Mutating a nanobody against a DUF4124 domain-containing protein

Target, a DUF4124 domain-containing protein from Muribaculaceae: MKTGKSHLLPLILGLLICLSCERSGYYNDDQRKRLDLLTATRWTEQSTDSHDPENPIECRQSWSFDKKGKASVTYKWTDKDGNTTYNETQYYDWTFTTENFAVIYLYSATHGDLFWLIEKLTADELRVKAAVMDPVLNPTIPQRRIVLQATMR

Starting nanobody: QVQLVESGGGLVQAGGSLRLSCAASERTSSFSAMGWFRQAPGKEREFVAAIYVRLDLPDYADSVKGRFTISRDNNKNTISLQMNSLKPEDTAVYYCAAIERSFSYFSEEKVAHWGQGTQVTVSS

The predicted pose of the binder on its target:
């Protein structure tokens, strides 16, 4: 059962609880709405990395979530000349960690874990605070807001 | 084999600034997090700062918040630590560190790769 990572023990337990909820098929209306919204479209964020202001990088991430608990993200970085300098698709398992579906838990043996605390989820916008530990359990953990727009699948 | 090489250490008067850099032999996206520890003589090594690569998200020890800034460059295999308002208690050997992508939280026991260290000395 143990993976040798101290923060994974609480995550493994949380995962088992959430998997049981999903497999039971009993979602209230608010849970169903969040699930349907999250899985209906891709979610895309575009940003500019200007750490080197003479050579800015356009950074795009595009996420997809399915109802079987699988997620993917495609990262694409483009330099000022239009060349792709990074292009990778990563795969995660995902689940909600709270009964109100307020936290998306993304996990991968090869890419580690992410927690997204949902601030807003509509047909057009997914706004989250992302962290490397569960922010409900660790409220002082650093978090970064990511604002993603719905895009076509 | 991954190598981490620090630079930018030296002697500076209290209130001054230094900028440390850490060059990695691989792209920084190969790691979940990179950061800095420091060790003063006779003391345990302590966390200074980390940047979580996927999130471009810094984390700092309380003793350096507001004075130190960690950053990375997506075009380069480097992270930097800008150290402002330096105090004599910041005197230490500063070590660059990285954790593999399979781990999430930046902690000393999970560090897979260490730099050789660079001395920072802050005079009164």
């Amino acid at each position: 059962m143990k993976t040798g990572k101290s923060h994974l023990l609480p995550l493994i337990l949380g995962l088992l609880i959430c998997l049981s909820c999903e497999r039971s098929g009993y979602y209230n209306d608010d849970q169903r709405k969040r699930l349907d919204l999250l899985t209906a479209t891709r979610w895309t964020e575009q940003s500019t990395d200007s750490h080197d202001p003479e050579n800015p990088i356009e950074c795009r991430q595009s996420w997809s979530f399915d109802k079987k608990g699988k997620a993917s993200v495609t990262y694409k970085w483009t330099d000022k000349d239009g060349n792709t300098t990074y292009n990778e698709t990563q795969y995660y398992d995902w689940t909600f960690t709270t009964e109100n579906f307020a936290v998306i838990y993304l996990y991968s043996a090869t890419h580690g874990d992410l927690f997204w605390l949902i601030e807003k989820l509509t047909a057009d916008e997914l706004r989250v605070k992302a962290a490397v530990m569960d922010p409900v359990l660790n409220p002082t953990i650093p978090q970064r807001r990511i604002v993603l727009q719905a895009t076509m699948r | 084999q991954v190598q981490l090489v620090e630079s930018g250490g030296g002697l500076v008067q209290a209130g001054g600034s230094l900028r440390l850099s850490c060059a990695a032999s691989e792209r920084t996206s190969s790691f979940s997090a990179m950061g800095w520890f420091r060790q003063a003589p006779g003391k345990e090594r302590e966390f200074v700062a980390a940047i979580y690569v996927r999130l471009d998200l810094p984390d700092y020890a309380d003793s350096v918040k507001g004075r130190f800034t960690i950053s990375r460059d997506n075009n380069k295999n480097t992270i930097s630590l800008q150290m402002n308002s330096l105090k004599p208690e910041d005197t230490a050997v500063y070590y660059c560190a990285a954790i593999e992508r399979s781990f999430s939280y930046f902690s000393e026991e999970k560090v897979a790769h260490w730099g050789q260290g660079t001395q920072v000395t802050v005079s009164s």

The site spanned target strands and adjoining loops. The binder's CDR2 lay against target Leu114, Ala130 to Val132 and Pro142 to Arg144. CDR3 reached target Glu88, His111 to Asp113, Met133 and Ile141, while the framework met Asp49, Asn55, Ile57 and Trp77. Numbering is sequential along each chain, not by an antibody scheme. Mutated residues are always the binder's, and the residues they contact are the target's. All structures and binding effects here were predicted by a model, and none is an experimental finding.

Step 1. Serine 29 to phenylalanine and methionine 34 to leucine changed two CDR1 residues that had no steady target contact. Predicted affinity was higher, and this became the running best. Phe29 packed on Tyr75, Trp77 and Tyr86, and binder Arg27 gained contacts with Trp77 and the Thr85 backbone. Leu34 made none, so burying a ring against this aromatic patch was the likelier cause.

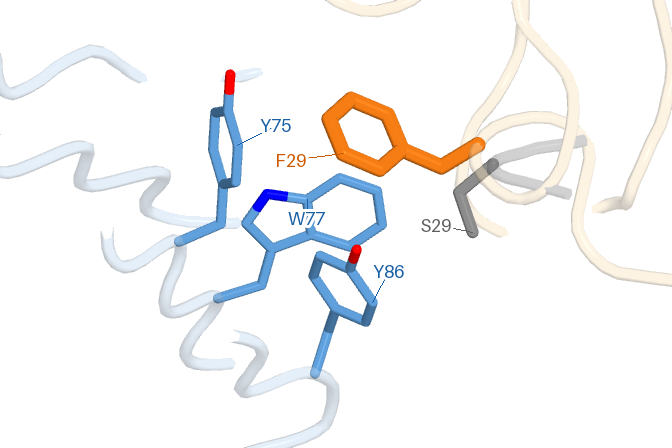
Serine 29 to phenylalanine by target Tyr75, Trp77 and Tyr86, with the old side chain gray, the new one orange and target residues blue. Each close-up shows one of several predicted models, with close polar atoms joined by dashes; the discussion ignores those that don't recur across predictions.

Step 2. Phenylalanine 29 to serine replaced the ring on the aromatic patch, and lysine 110 to isoleucine changed a CDR3 residue without steady contact. The calculation disfavored the pair. Neither new residue engaged the target, and binder Arg27 lost its recent gains, consistent with Phe29 anchoring CDR1.

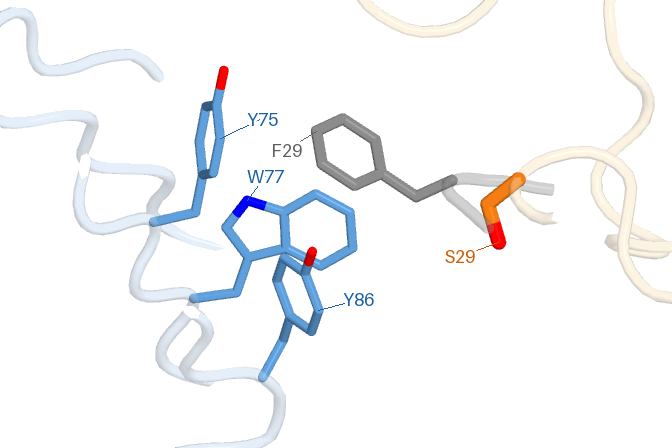
Phenylalanine 29 to serine by target Tyr75, Trp77 and Tyr86.

Step 3. The mutations were serine 32 to glycine, aspartate 56 to leucine, serine 102 to asparagine and glutamate 108 to leucine. Asp56 had hydrogen-bonded through its backbone to Arg144, Ser102 had rested on Thr110, and the others had no steady partner. The design was far inferior by the score. Asn102 stayed on Thr110, but the pose shifted, Leu56 met Trp77, and binder Phe29 left Tyr75. The leucine may have drawn CDR2 out of place.

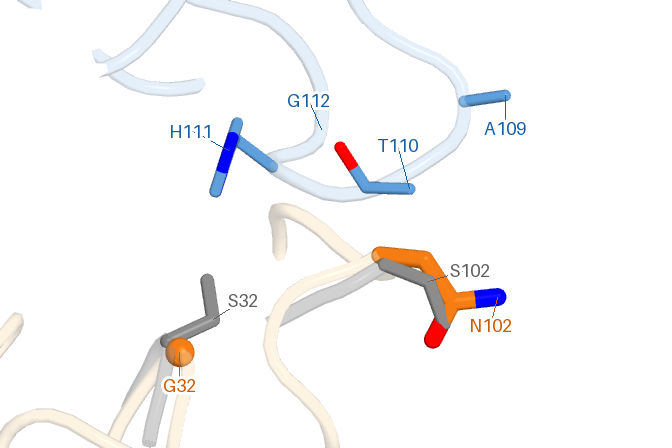
Serine 102 to asparagine and serine 32 to glycine, with target Ala109 to Gly112.

Step 4. Arginine 27 to glutamine, leucine 55 to phenylalanine, proline 58 to glutamate and tyrosine 105 to tryptophan came together. Arg27 had contacted Trp77, Thr85 and Tyr86; Leu55 had packed on Leu114, Ala130 and Ala131 and bonded to Arg144; Pro58 had grazed Pro142 and Arg144; Tyr105 had covered Met133 and Ile141. Predicted affinity was much lower. Trp105 added Val132, but Gln27 kept only Thr85 and Phe55 only Leu114. The ring perhaps fitted poorly where leucine had nestled.

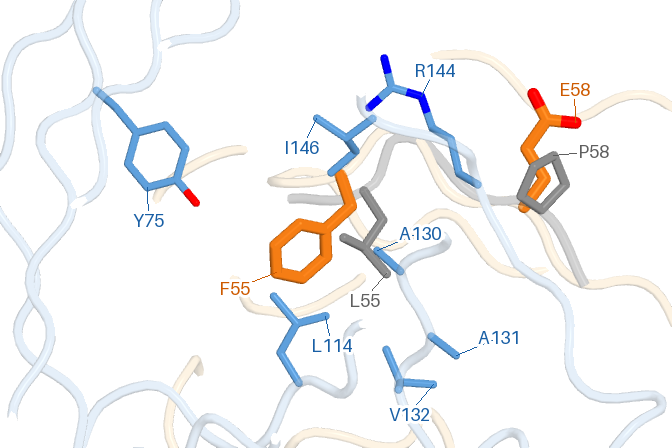
Leucine 55 to phenylalanine and proline 58 to glutamate, with target Leu114, Ala130 to Val132 and Arg144.

Step 5. Phenylalanine 29 to tyrosine, on the aromatic patch, accompanied leucine 57 to phenylalanine, on Pro142 to Arg144. The calculation strongly disfavored them. Phe57 kept the same partners, while Tyr29 hydrogen-bonded to the Thr85 backbone and lost Tyr75. Its hydroxyl may have displaced the ring.

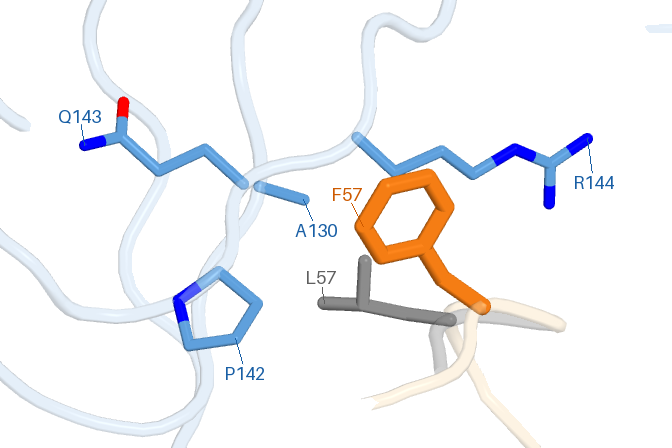
Leucine 57 to phenylalanine by target Ala130 and Pro142 to Arg144.

Step 6. Aspartate 56 to tyrosine and serine 102 to isoleucine altered residues touching Arg144 and Thr110, respectively. By the score, the result was far inferior. Both contacts survived, although binder Arg27 left Trp77 and binder Arg72 lost a backbone bond to His51. These distant changes did not readily explain so large a drop.

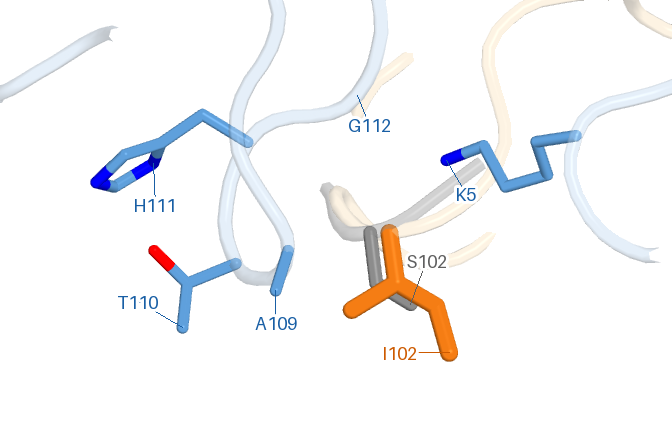
Serine 102 to isoleucine by target Ala109 to Gly112.

Step 7. Arginine 54 to glycine was paired with serine 102 to asparagine. Arg54 had hydrogen-bonded to Tyr92 and the His111 backbone, and Ser102 had touched Thr110. Predicted affinity fell sharply. Asn102 retained Thr110, Gly54 held nothing, and the pose moved. Losing arginine's long hydrogen-bond donor was a plausible cause, though Asn102 had also appeared in the shifted pose of step 3.

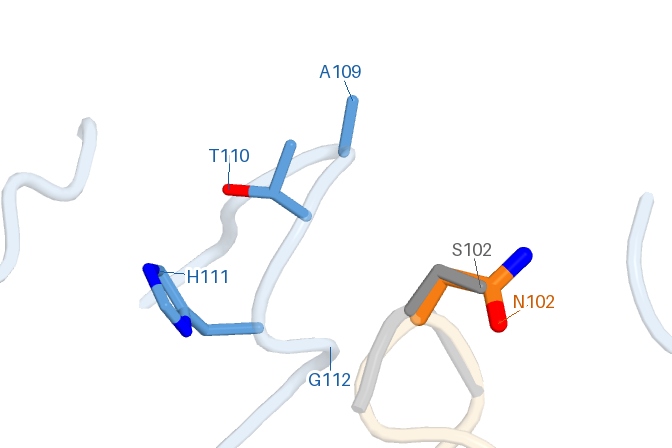
Serine 102 to asparagine by target Ala109 to Gly112.

Step 8. Phenylalanine 29 to tyrosine came with aspartate 56 to glycine, leucine 57 to valine and tyrosine 105 to valine. The old residues had contacted, in order, the aromatic patch, Arg144, Pro142 to Arg144, and Met133 with Ile141. The set was strongly disfavored by the calculation. Tyr29 again missed Tyr75, Gly56 lost Arg144, Val57 lost Gln143 and Val105 lost Ile141. The shorter side chains probably covered too little surface.

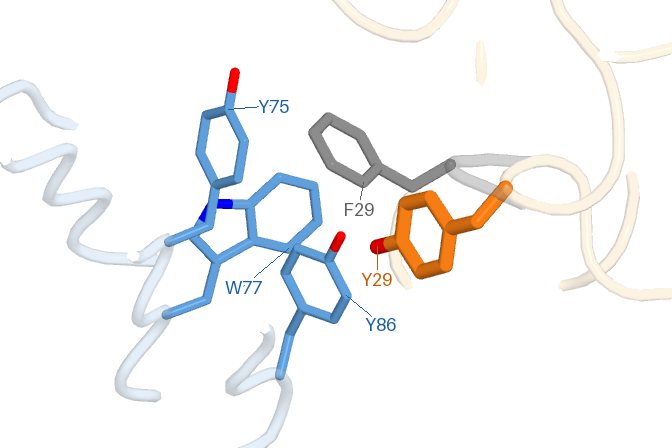
Phenylalanine 29 to tyrosine by target Tyr75, Trp77 and Tyr86.

Step 9. Aspartate 56 to serine changed the residue bonded to Arg144, and phenylalanine 103 to glutamine changed one without steady contact. The design was superior by the score and became the running best. Ser56 only brushed Arg144, Gln103 remained free, and binder Asn74 now bonded to Asp49 through its backbone and packed on Cys59. The contacts gave no clear reason, though removing an unused hydrophobic ring may have helped.

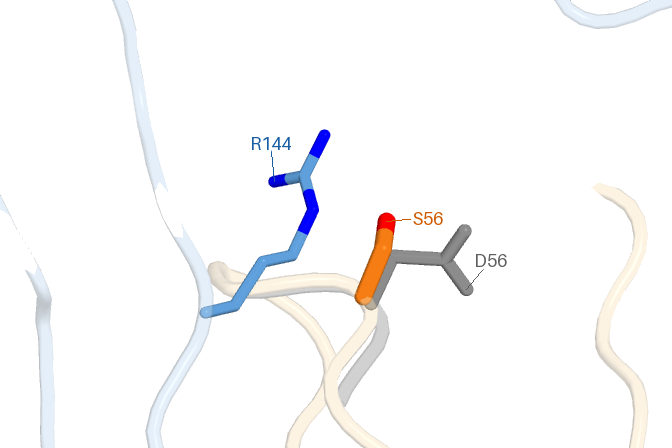
Aspartate 56 to serine by target Arg144.

Step 10. Serine 30 to glycine joined serine 102 to arginine. Ser30 had no steady partner, while Ser102 had packed on Thr110 and shared a backbone hydrogen bond with it. Predicted affinity was essentially unchanged, and the running best stood. Arg102 kept only the packing, a loss perhaps offset by hydrogen bonds from binder Asn74 to Asp49 and binder Arg101 to Tyr86.

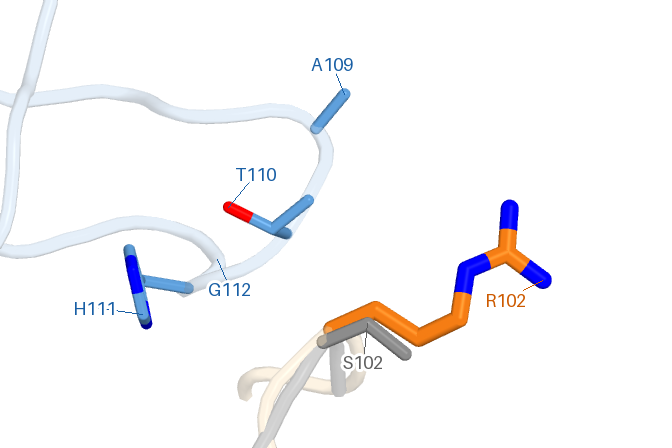
Serine 102 to arginine by target Ala109 to Gly112.

Step 11. Serine 30 to glycine and serine 102 to arginine returned, with serine 56 to aspartate and glutamate 100 to aspartate. Ser102 had held Thr110, Ser56 had grazed Arg144, and the others had no steady contact. The calculation favored this set, which became the running best. Asp56 restored the backbone bond to Arg144, and binder Arg54 traded His111 for Gly112 and Leu114. Comparison with step 10 pointed to one or both aspartates, although Asp100 made no steady contact.

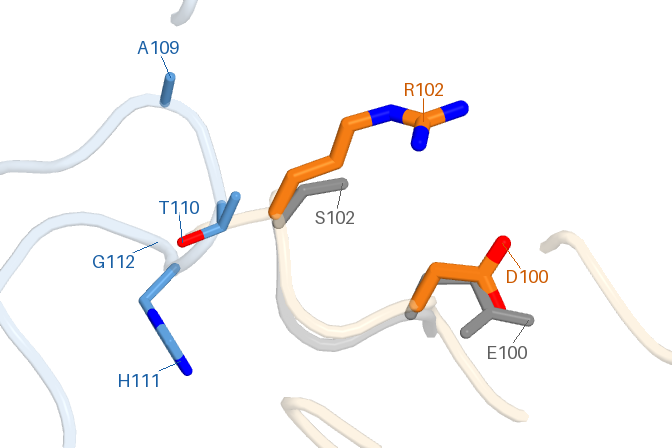
Serine 102 to arginine and glutamate 100 to aspartate, with target Ala109 to Gly112.

Step 12. Phenylalanine 29 to histidine and aspartate 56 to methionine changed the contacts with the aromatic patch and Arg144. The variant was far inferior by the score. His29 lost Tyr75, and Met56 left Arg144 for Asp49 and Cys59. A smaller, more polar ring probably suited the patch less well.

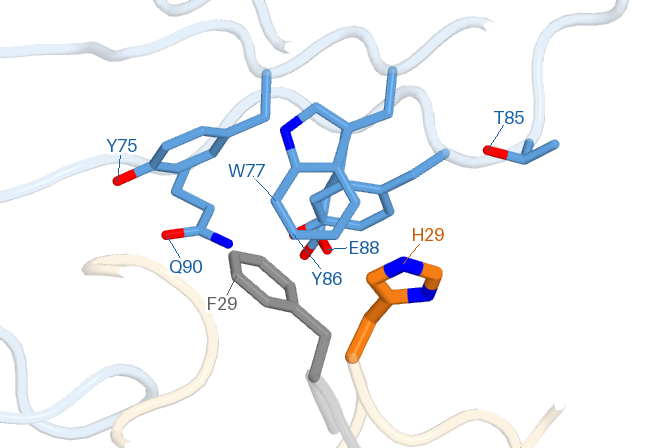
Phenylalanine 29 to histidine by target Tyr75, Trp77 and Tyr86.

Step 13. At the same two contacts came phenylalanine 29 to aspartate and aspartate 56 to arginine. Predicted affinity was much lower. Asp29 only skimmed Tyr86. Arg56 kept the backbone bond and added a hydrogen bond to Ser47, but brought positive charge near Arg144. Lost packing and repulsion could both have contributed.

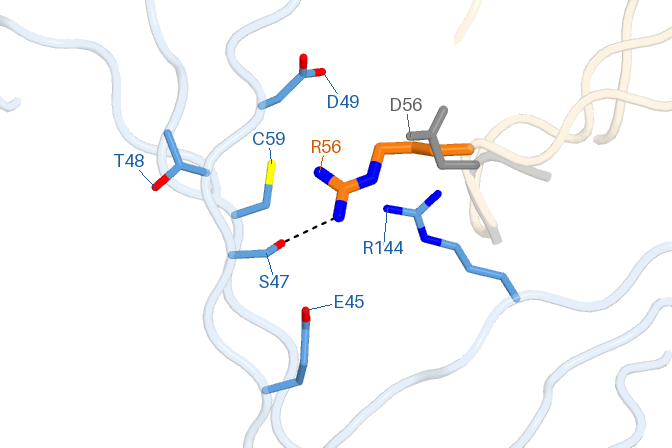
Aspartate 56 to arginine by target Ser47, Asp49 and Arg144.

Step 14. Aspartate 56 to leucine, at Arg144, was combined with arginine 102 to lysine, at Thr110. The calculation disfavored this by a wide margin. Lys102 stayed on Thr110, but Leu56 moved to Asp49, Cys59 and Trp77, binder Arg54 took new partners, and binder Phe29 lost Tyr75. As in step 3, the leucine seemed to disturb the arrangement.

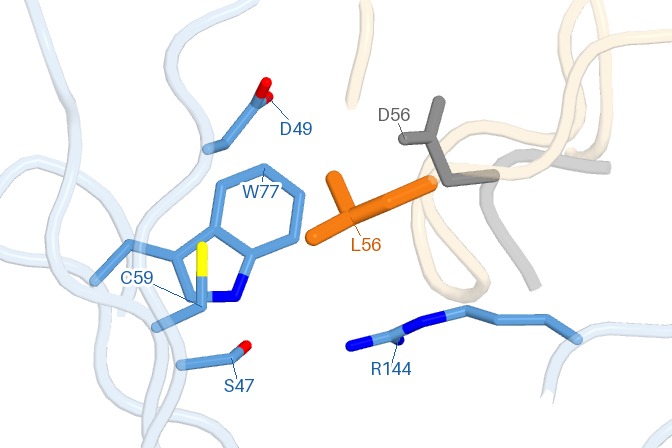
Aspartate 56 to leucine by target Asp49, Cys59, Trp77 and Arg144.

Step 15. The mutations were arginine 27 to serine, leucine 55 to proline, arginine 101 to lysine and arginine 102 to lysine. Arg27 had touched Tyr86; Leu55, Leu114, Ala130, Ala131 and Arg144; Arg101, Tyr86, Glu88, His111 and Gly112; and Arg102, Thr110. Predicted affinity dropped steeply. Lys101 kept the Glu88 salt bridge but lost Tyr86, Ser27 disengaged, and Lys102 barely reached Thr110. Pro55 lost Leu114, Ala131 and the bond to Arg144, plausibly because proline has no backbone NH to donate.

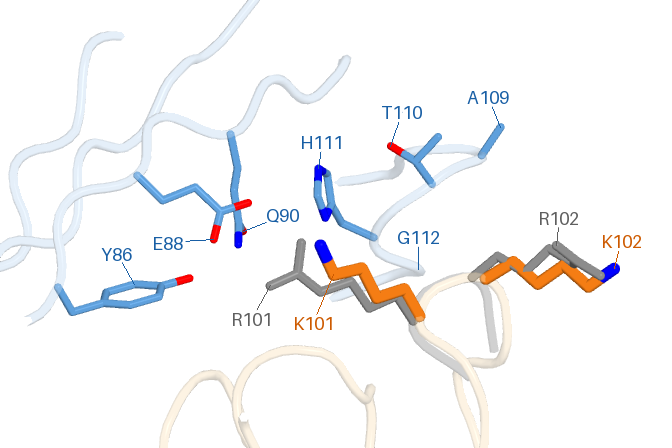
Arginine 101 to lysine and arginine 102 to lysine, with target Tyr86, Glu88 and Ala109 to Gly112.

Step 16. Phenylalanine 29 to serine, on the aromatic patch, accompanied tyrosine 52 to leucine, on Val132. The design was far inferior by the score. The model could not place it reliably, so no new contacts could be read. Removing both rings may have left too little anchoring.

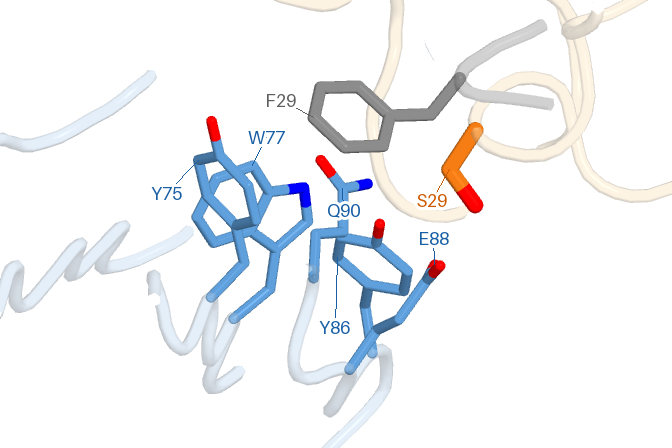
Phenylalanine 29 to serine by target Tyr75, Trp77 and Tyr86.

Step 17. Leucine 57 to isoleucine and aspartate 59 to asparagine changed residues lying on Pro142 to Arg144 and on Pro142, respectively. The calculation strongly disfavored the pair. Both kept their partners, and binder Arg54 merely switched a bond from Gly112 to His111, so the contacts left the loss unexplained.

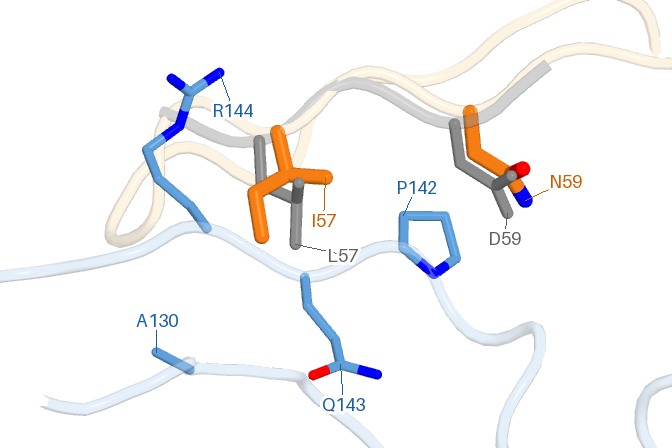
Leucine 57 to isoleucine and aspartate 59 to asparagine, with target Pro142 to Arg144.

The overall best came from step 11. It carried Phe29, Gly30, Leu34, Asp100, Arg102 and Gln103, and was far superior to the start by the score, with a confidently predicted interface.

Final nanobody: QVQLVESGGGLVQAGGSLRLSCAASERTFGFSALGWFRQAPGKEREFVAAIYVRLDLPDYADSVKGRFTISRDNNKNTISLQMNSLKPEDTAVYYCAAIDRRQSYFSEEKVAHWGQGTQVTVSS

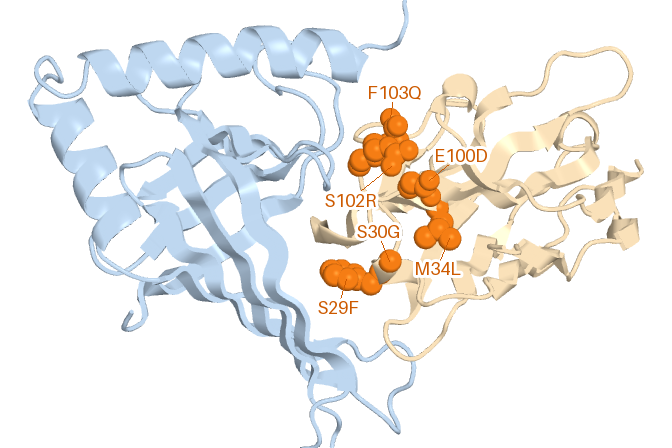
The final complex, with the target pale blue, the binder pale orange and side chains differing from the start as orange spheres.

The predictions favored a nonpolar ring, phenylalanine, at binder position 29 against target Tyr75, Trp77 and Tyr86. In CDR2 they favored Tyr52 on target Val132, Arg54 hydrogen-bonding to target Tyr92 and Gly112, and leucines at 55 and 57 on the target surface from Leu114 and Ala130 to Pro142 and Arg144. Position 56 did best with a small polar residue, aspartate or serine. In CDR3, the favored design paired Arg101 with target Glu88 and Tyr86 and laid Tyr105 over target Met133 and Ile141, while serine or arginine served at 102.

The predictions argued against polar or small residues at 29, bulky or positive ones or glycine at 56, stripping the side chain at 54, and replacing either CDR2 leucine. Every step changed several residues, so these preferences remained inferences from combinations.